The target was the ParB/Sulfiredoxin domain-containing protein from Actinomycetes.

Target sequence: MAISPVHLPTALVARYRAVDRERVGSALVDTPRHLDALTSDIEEHGILTPLNLGFNEEFGTLDGNHRIAVALRLGLESVPVALFAEALSPRPEHARPMRPDDLAVLRHSLESARPRPLTPSGRSRTAGGGPRRR

Starting binder sequence: MAREILLELYRRFTPDQQRRFARLIDRMSPEKLIEFVAAIESGGLTARQLQGLSDKEFDIFEMLDDAYRQ

A model of the two together, with the target as the first chain:
Amino acid sequence: MAISPVHLPTALVARYRAVDRERVGSALVDTPRHLDALTSDIEEHGILTPLNLGFNEEFGTLDGNHRIAVALRLGLESVPVALFAEALSPRPEHARPMRPDDLAVLRHSLESARPRPLTPSGRSRTAGGGPRRR
Amino acid sequence: MAREILLELYRRFTPDQQRRFARLIDRMSPEKLIEFVAAIESGGLTARQLQGLSDKEFDIFEMLDDAYRQ
């Protein structure tokens, strides 16, 4: 269970965007007004609410399709994502097939994001004193 | 009263929109729908509030807001 967001390449995350027939129907109600307002806020302040990406070996399921659309519009290189492993069943209707190359990246990112102590004695080799402060 | 407004907005949807809306609200609390209607009557949600919505919430709000402004 991942509770800390990771930054993932926008292009990777966008591959799990539900832009099929369901989103064409949603786009019939997606007026420029709402997306333009979201774009202005994100351009000024960034994405403050992490997207959600569940994944497994068969599929990825993205929540944040409007935020990823805005990220693409603005040319953002990466987006903050709450990443988590997802059960194979039931498969969500908007799930997209998992690409093998993406699966490797997502598994690595999830393992790196987990805040797990490795030494119960309190001697952590990865404590926040590392160069990743920013 | 909010329920009456919600029903009127639903009637403004196309048949495709009605089917989509019905699927979306199946997993949404009635209280959330009432909150969206109230927000729409008060001028809608701010851009920052839109950023905080899940995809389902965003789509539901957008459909209702667009129908309200018809």
């Amino acid at each position: 269970m991942a509770i800390s967001p990771v930054h993932l390449p926008t292009a990777l995350v966008a591959r799990y965007r539900a832009v099929d027939r369901e989103r064409v129907g949603s786009a019939l109600v997606d007026t420029p007004r709402h997306l333009d307002a979201l774009t202005s806020d994100i351009e000024e302040h960034g994405i403050l609410t992490p997207l959600n990406l569940g994944f497994n070996e068969e599929f990825g399921t993205l929540d944040g399709n409007h935020r990823i659309a805005v990220a693409l519009r603005l040319g953002l290189e990466s987006v903050p994502v709450a990443l988590f492993a997802e059960a194979l069943s039931p498969r969500p209707e908007h799930a997209r097939p998992m690409r093998p190359d993406d699966l490797a990246v997502l598994r690595h990112s999830l393992e790196s994001a987990r805040p797990r102590p490795l030494t119960p004695s309190g001697r952590s080799r990865t404590a926040g004193g590392g160069p990743r402060r920013r | 009263m909010a329920r009456e407004i919600l029903l009127e907005l639903y009637r403004r949807f196309t048949p495709d929109q009605q089917r989509r809306f019905a699927r979306l609200i199946d997993r949404m609390s009635p209280e959330k729908l009432i909150e969206f209607v109230a927000a729409i009557e008060s001028g809608g949600l701010t851009a920052r509030q839109l950023q905080g919505l899940s995809d389902k919430e965003f789509d539901i709000f957008e459909m209702l807001d667009d129908a309200y402004r018809q």

Nothing was measured: all structures and outcomes were computed predictions.

## Step 1

R20S+D65Q+D66V changed the starting design, the first template. Binder Arg20 lay near the like-charged target Arg23. Binder Asp65 and Asp66 formed salt bridges with target Arg33 and hydrogen-bonded to His34 and Thr31, respectively.

Once these mutations were made, the predicted interaction was severely undermined. Ser20 grazed target Val24, while Gln65 and Val66 found no lasting partners. Losing the polar links around target Arg33 probably outweighed any relief of repulsion.

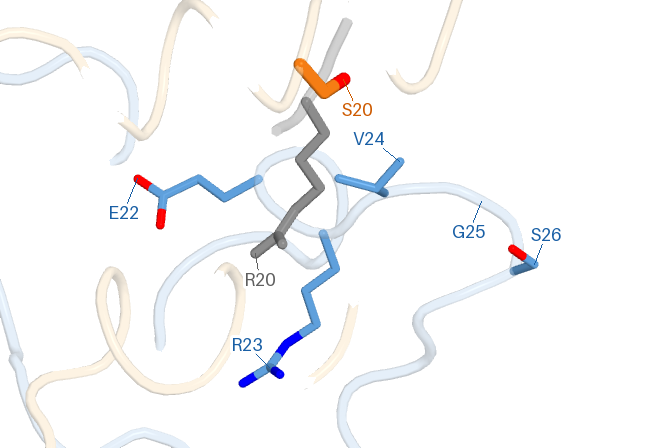
R20S near target Arg23 and Val24, with the old side chain gray, the new one orange and target residues blue. These views use one predicted model apiece and draw its polar contacts as dashes; some don't hold up in repeat predictions, and the text doesn't count them.

## Step 2

In D55E+K56R+D66A, binder Asp55 had hydrogen-bonded along the target's Asp63–Asn65 segment and Asp66 to Thr31 and Arg33; Lys56 had no regular partner.

The model suggested that recognition was greatly hindered, and it could not place the binder reliably. Glutamate may have been too long for a site built on backbone hydrogen bonds, and alanine could not replace the bonds of Asp66.

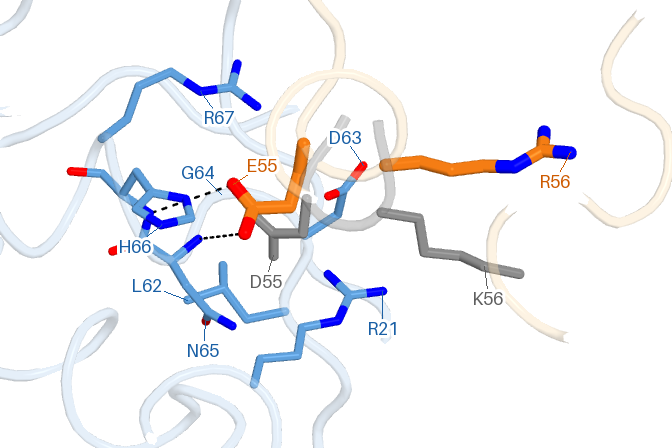
D55E and K56R near target Asp63, Gly64 and Asn65.

## Step 3

R23F+L50F+E62K replaced binder Arg23, which brushed target Glu93, and Leu50 and Glu62, which rested against His34. Glu62 also hydrogen-bonded to the target's Thr31 backbone.

The predicted interface was worse than the template's. Phe23 had no persistent contact, Phe50 reached target His34, Leu38 and His66, and Lys62 merely leaned on Thr31. Binder Asp59 and Asp65 lost their hydrogen bonds to target His66 and His34, suggesting that the new residues disturbed their neighbors.

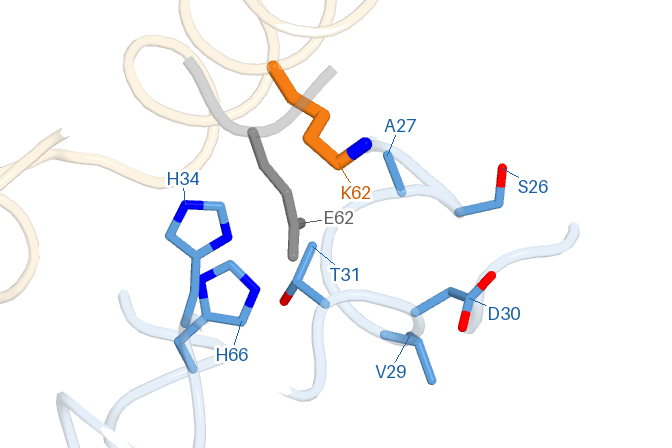
E62K near target Thr31 and His34.

## Step 4

R20A+D59I+D66N removed three binder charges. Arg20 had sat near target Arg23, Asp59 had paired with Arg23 and hydrogen-bonded to His66, and Asp66 had engaged Thr31 and Arg33.

With these mutations, the modelled interaction was strengthened, and the variant became the template. Ala20 packed against target Val24 and Ile59 against Asp20, while Asn66 hydrogen-bonded to Thr31 and Arg33. Less repulsion and more packing may have helped, with the amide standing in for the acid.

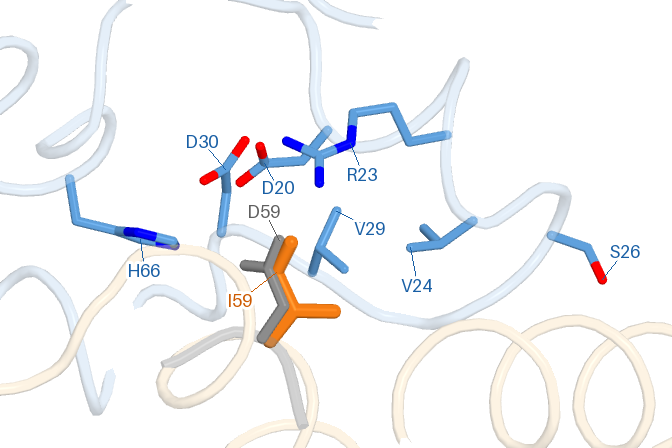
D59I near target Asp20, Arg23 and His66.

## Step 5

D16V+L24F+L53M altered binder Asp16, which lacked stable contacts, Leu24, which met target Val24, and Leu53, whose backbone hydrogen-bonded to Arg67.

The model suggested much poorer recognition. Met53 kept the backbone bond, but neither Val16 nor Phe24 engaged the target, and binder Gln51 lost contact with target Ile47, Leu48 and Thr49. The larger side chains may have shifted the binder's helices.

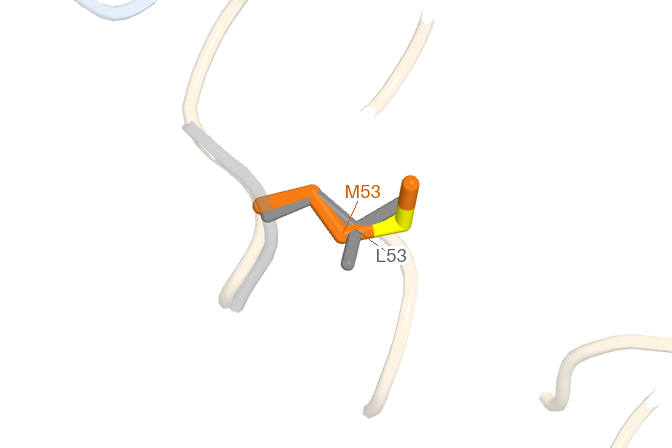
L53M, with no target residue close enough to be drawn.

## Step 6

F58H+E62S+D65W changed the face of binder helix 5. Phe58 had packed against target His34, Leu38 and His66, Glu62 had spanned Val29–Thr31 and His34, and Asp65 had engaged Arg33 and His34.

The predicted interface was far inferior to the template's, with no dependable binding geometry. Histidine probably filled the partly nonpolar site poorly, and tryptophan could not supply the salt bridge of Asp65.

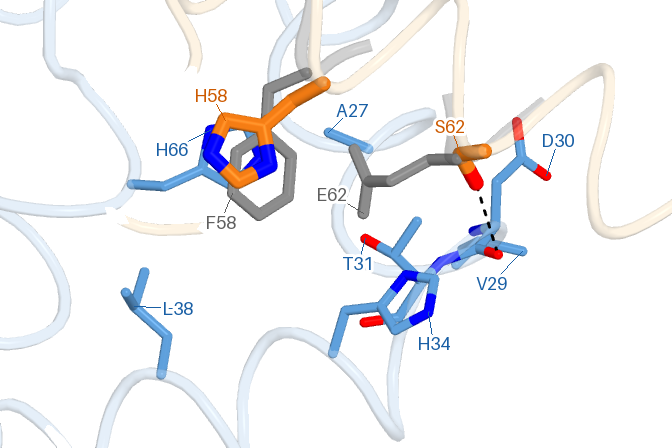
E62S and F58H near target Thr31, His34, Leu38 and His66.

## Step 7

Q17R+R23V+Q51A+E62K involved the binder's peripheral Gln17 and Arg23, along with Glu62 beside target Thr31. Binder Gln51 had nestled among target Leu38, Ile42, Ile47, Leu48 and Arg67, hydrogen-bonding to Asp41 and the Leu48 and Thr49 backbone.

Once mutated, the binder interacted far less well in the prediction, and its position was uncertain. Alanine lacked glutamine's reach and amide, a plausible cause, though the Lys62 charge reversal could also have contributed.

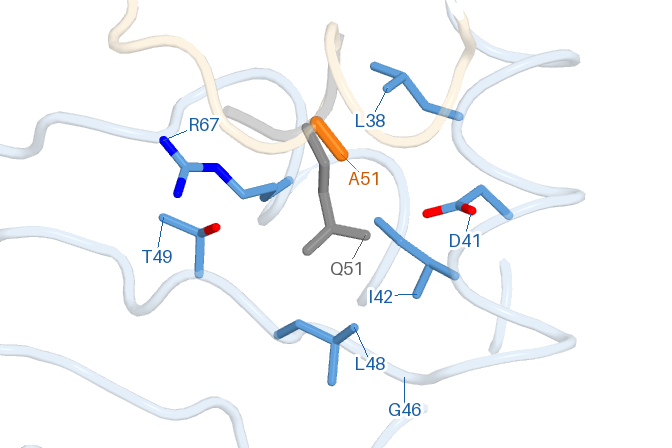
Q51A near target Leu38, Asp41, Leu48 and Thr49.

## Step 8

I59G+N66R replaced binder Ile59, which lay against target Asp20, and Asn66, which hydrogen-bonded to Thr31 and Arg33.

The model suggested that the pair hindered recognition. Gly59 made no sustained contact, and Arg66 only skimmed target Asp30. Glycine tends to destabilize helices, and arginine probably suited the neighborhood of target Arg33 poorly.

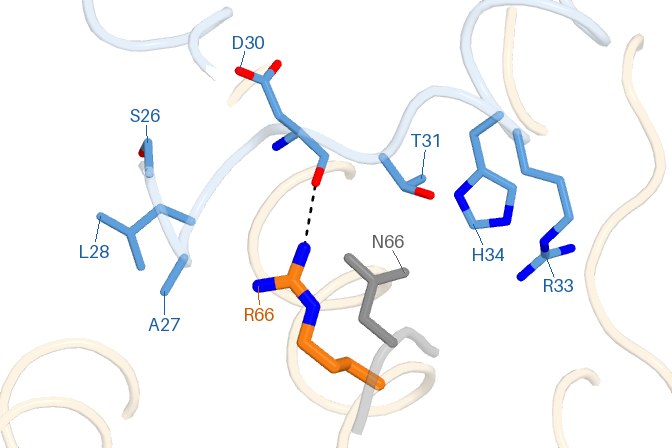
N66R near target Asp30, Thr31 and Arg33.

## Step 9

D16E+F58R combined a conservative change at the binder's unengaged Asp16 with replacement of Phe58, which packed against target His34, Leu38 and His66.

The computed interface was far worse than the template's, and no credible arrangement emerged. The likelier cause was Arg58, a flexible, charged side chain where an aromatic ring had been enclosed.

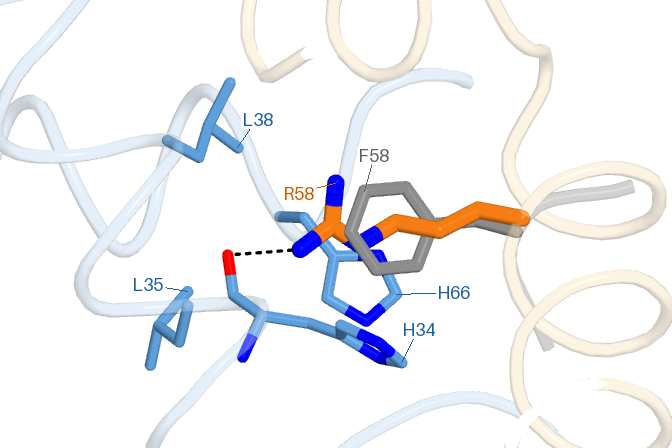
F58R near target His34, Leu35, Leu38 and His66.

## Step 10

Q17S+R48K+Q51Y+D55S altered binder Gln17, marginally touching target Ser26 and Leu28; Gln51, among Leu38, Asp41 and Leu48; and Asp55, along Asp63–Asn65. Binder Arg48 had formed a salt bridge with target Asp41 and a hydrogen bond with His45.

After these mutations, the predicted interaction was badly undermined and the docking unresolved. Tyrosine may have been too large, serine too short, and lysine a poor substitute for arginine's flat guanidinium, but their effects were inseparable.

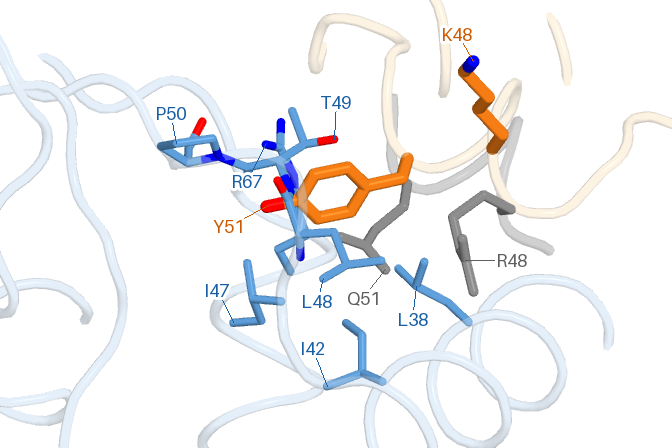
Q51Y and R48K, laid onto the template's pose, near target Leu38, Ile42 and Leu48.

## Step 11

L24Y+D55S+E62K+D65S replaced binder Leu24, beside target Val24, and the three helix 5 acids that engaged target Asp63–Asn65, Thr31 and Arg33, respectively.

The model suggested sharply impaired recognition and gave no trustworthy placement. Serine probably could not reproduce the polar contacts of either aspartate, and lysine at 62 again accompanied a decline.

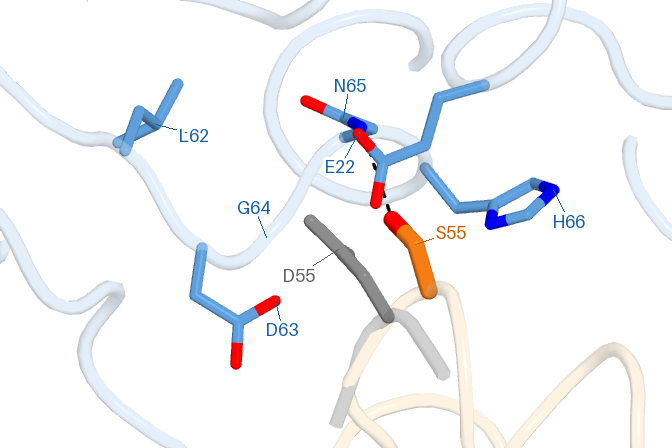
D55S near target Asp63, Gly64 and Asn65.

## Step 12

A20I+S54N enlarged binder Ala20, which rested on target Val24, and Ser54, a loop residue just touching Asp63.

The predicted interface was about equal to that of the template, which was retained. Ile20 still met target Val24, and Asn54 brushed Asp63 and Arg67. Both positions apparently had room for larger side chains without benefiting from them.

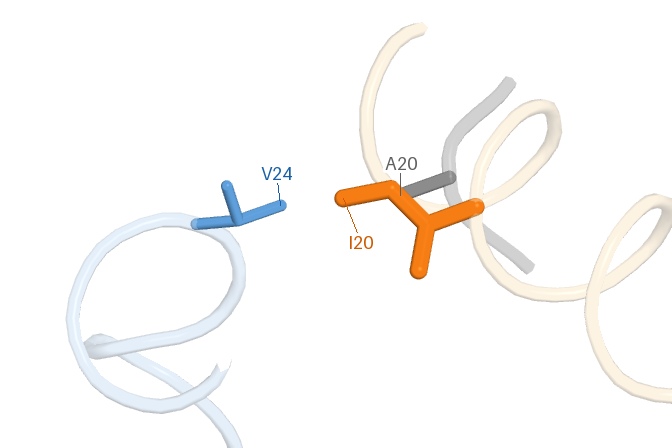
A20I beside target Val24.

## Step 13

R23E+R48F+S54G changed binder Arg23 and Ser54, in faint contact with target Glu93 and Asp63, and Arg48, which engaged Asp41, His45 and Leu48.

Once these were made, the modelled interaction was greatly weakened and the binder's location doubtful. Phenylalanine could form neither the salt bridge nor the hydrogen bond of Arg48, the most evident explanation, although glycine may also have loosened the loop.

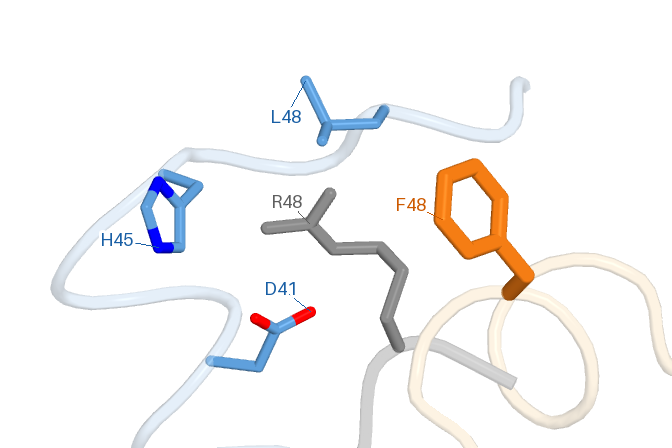
R48F, laid onto the template's pose, near target Asp41, His45 and Leu48.

## Step 14

F58W+I59T replaced adjacent binder residues: Phe58, against target His34, Leu38 and His66, and Ile59, against Asp20.

The model suggested enhanced recognition, and this variant became the template. Trp58 kept the ring's partners, reached target Leu35, and hydrogen-bonded to His66 and the Val29 backbone. Thr59 only grazed target Val24 and Val29, while binder Met63 gained contact with Val24. The larger indole, with its hydrogen-bond donor, probably drove the gain, though it was not tested alone.

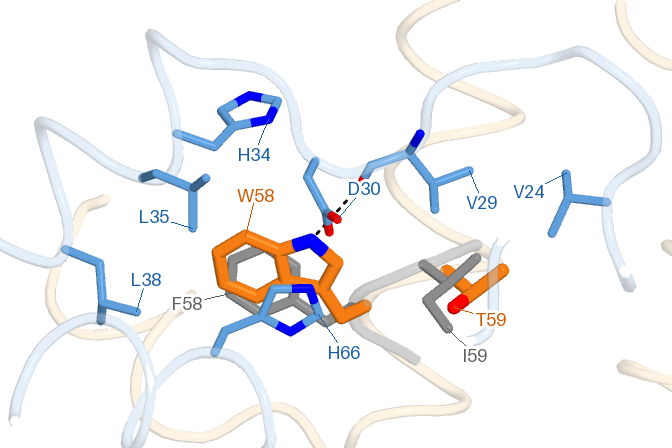
F58W and I59T near target Val29, His34, Leu35 and His66.

## Step 15

D16T+Q51S altered binder Asp16, which skimmed target Gly25, and Gln51, which packed among Leu38, Ile42 and Leu48 and hydrogen-bonded to Asp41 and the nearby backbone.

The predicted interface fell far below the template's. Thr16 behaved like its predecessor, but Ser51 made only a backbone hydrogen bond to target Arg67. This pointed to position 51, where serine was evidently too short to reach glutamine's partners.

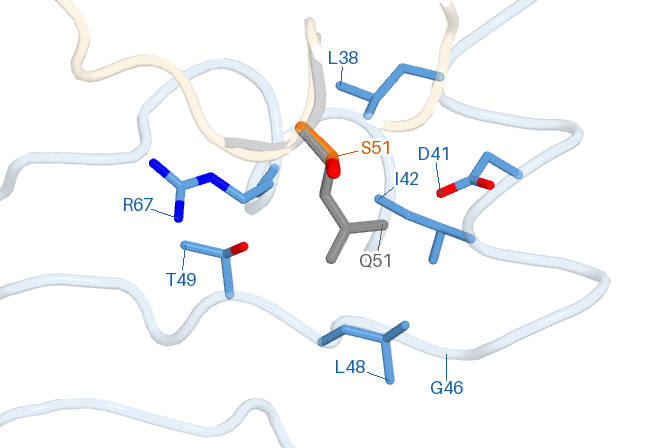
Q51S near target Leu38, Asp41, Ile42 and Arg67.

## Step 16

Y10F+A47G+F61H+E62V changed the binder's unengaged Tyr10; Ala47, against target Ala37 and Asp41; Phe61, against His34; and Glu62, which covered Val29 and hydrogen-bonded to Thr31 and His34.

With these mutations, the predicted interaction was strengthened, giving a new template. Phe10 stayed clear of the target, Gly47 and His61 touched it lightly, and Val62 packed against target Val29 and His34. Binder Gln51 lost some packing. The contacts did not readily explain the gain, but they suggested that the hydrogen bonds of Glu62 were dispensable.

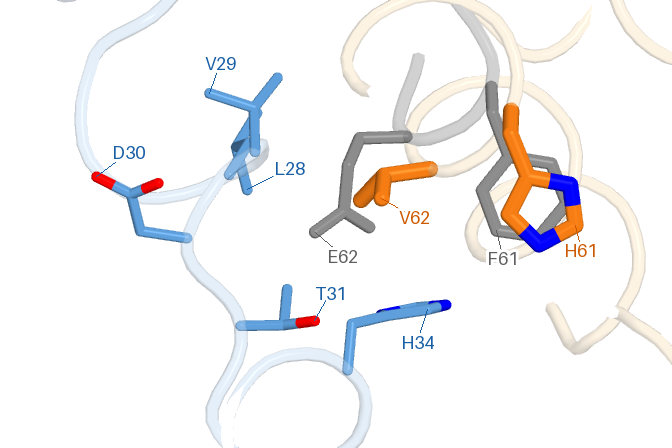
E62V and F61H near target Val29, Thr31 and His34.

## Step 17

G47H+R48N+D55N+N66R replaced binder Gly47 and Arg48 beside target Asp41, Asp55 along Asp63–Asn65, and Asn66, now hydrogen-bonded to Arg33 and the Leu28 backbone.

The model suggested that recognition was severely hindered. His47 packed against target Asp41 and His45, but Asn48 only brushed Leu48. Asn55 remained well hydrogen-bonded, while Arg66 kept the bond to target Leu28 and lost Arg33. The missing salt bridge from binder Arg48 was probably a major cost.

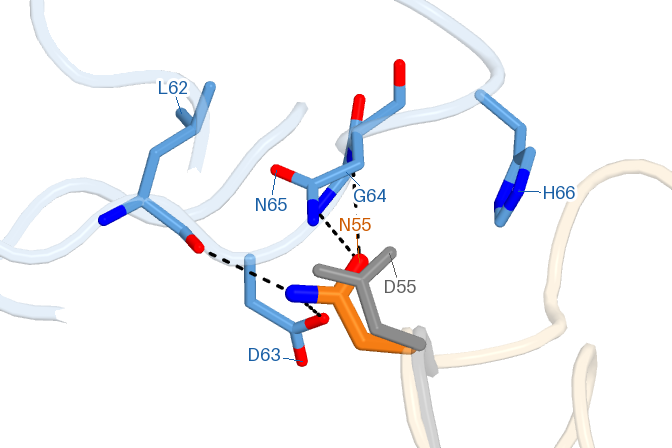
D55N near target Leu62, Asp63, Gly64 and Asn65.

## What the predictions favored

The best design came from step 16, and its confidently modelled interface was predicted to be far better than the starting one. It carried Y10F+R20A+A47G+F58W+D59T+F61H+E62V+D66N.

Final binder sequence: MAREILLELFRRFTPDQQRAFARLIDRMSPEKLIEFVAAIESGGLTGRQLQGLSDKEWTIHVMLDNAYRQ

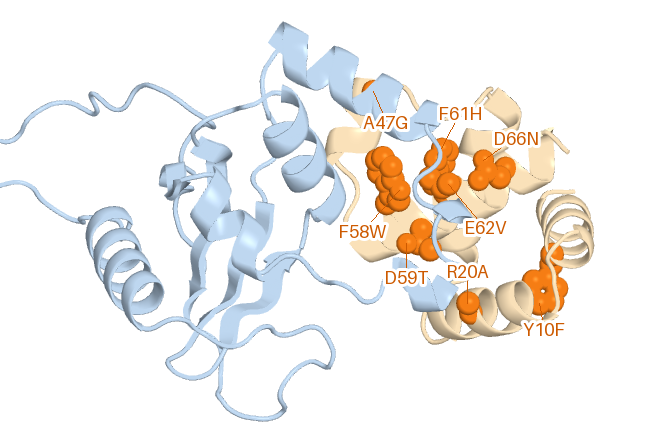
The final complex, with the target pale blue, the binder pale orange and side chains differing from the start as orange spheres.

On binder helix 4, the predictions favored Arg48 for pairing with target Asp41 and His45, and Gln51 for packing against Leu38 and Ile42 while hydrogen-bonding to Asp41 and the backbone. On helix 5, they favored Asp55 along target Asp63–Asn65 and a large aromatic at 58, preferably tryptophan, among His34, Leu35, Leu38 and His66. Valine at 62 suited target Val29 and His34, while Asp65 and Asn66 supplied polar partners for Arg33.

The predictions disfavored replacing binder residues 48, 51, 55 or 65, or placing histidine or arginine at 58, lysine at 62 or arginine at 66. Because mutations always came in groups, these preferences remained inferences.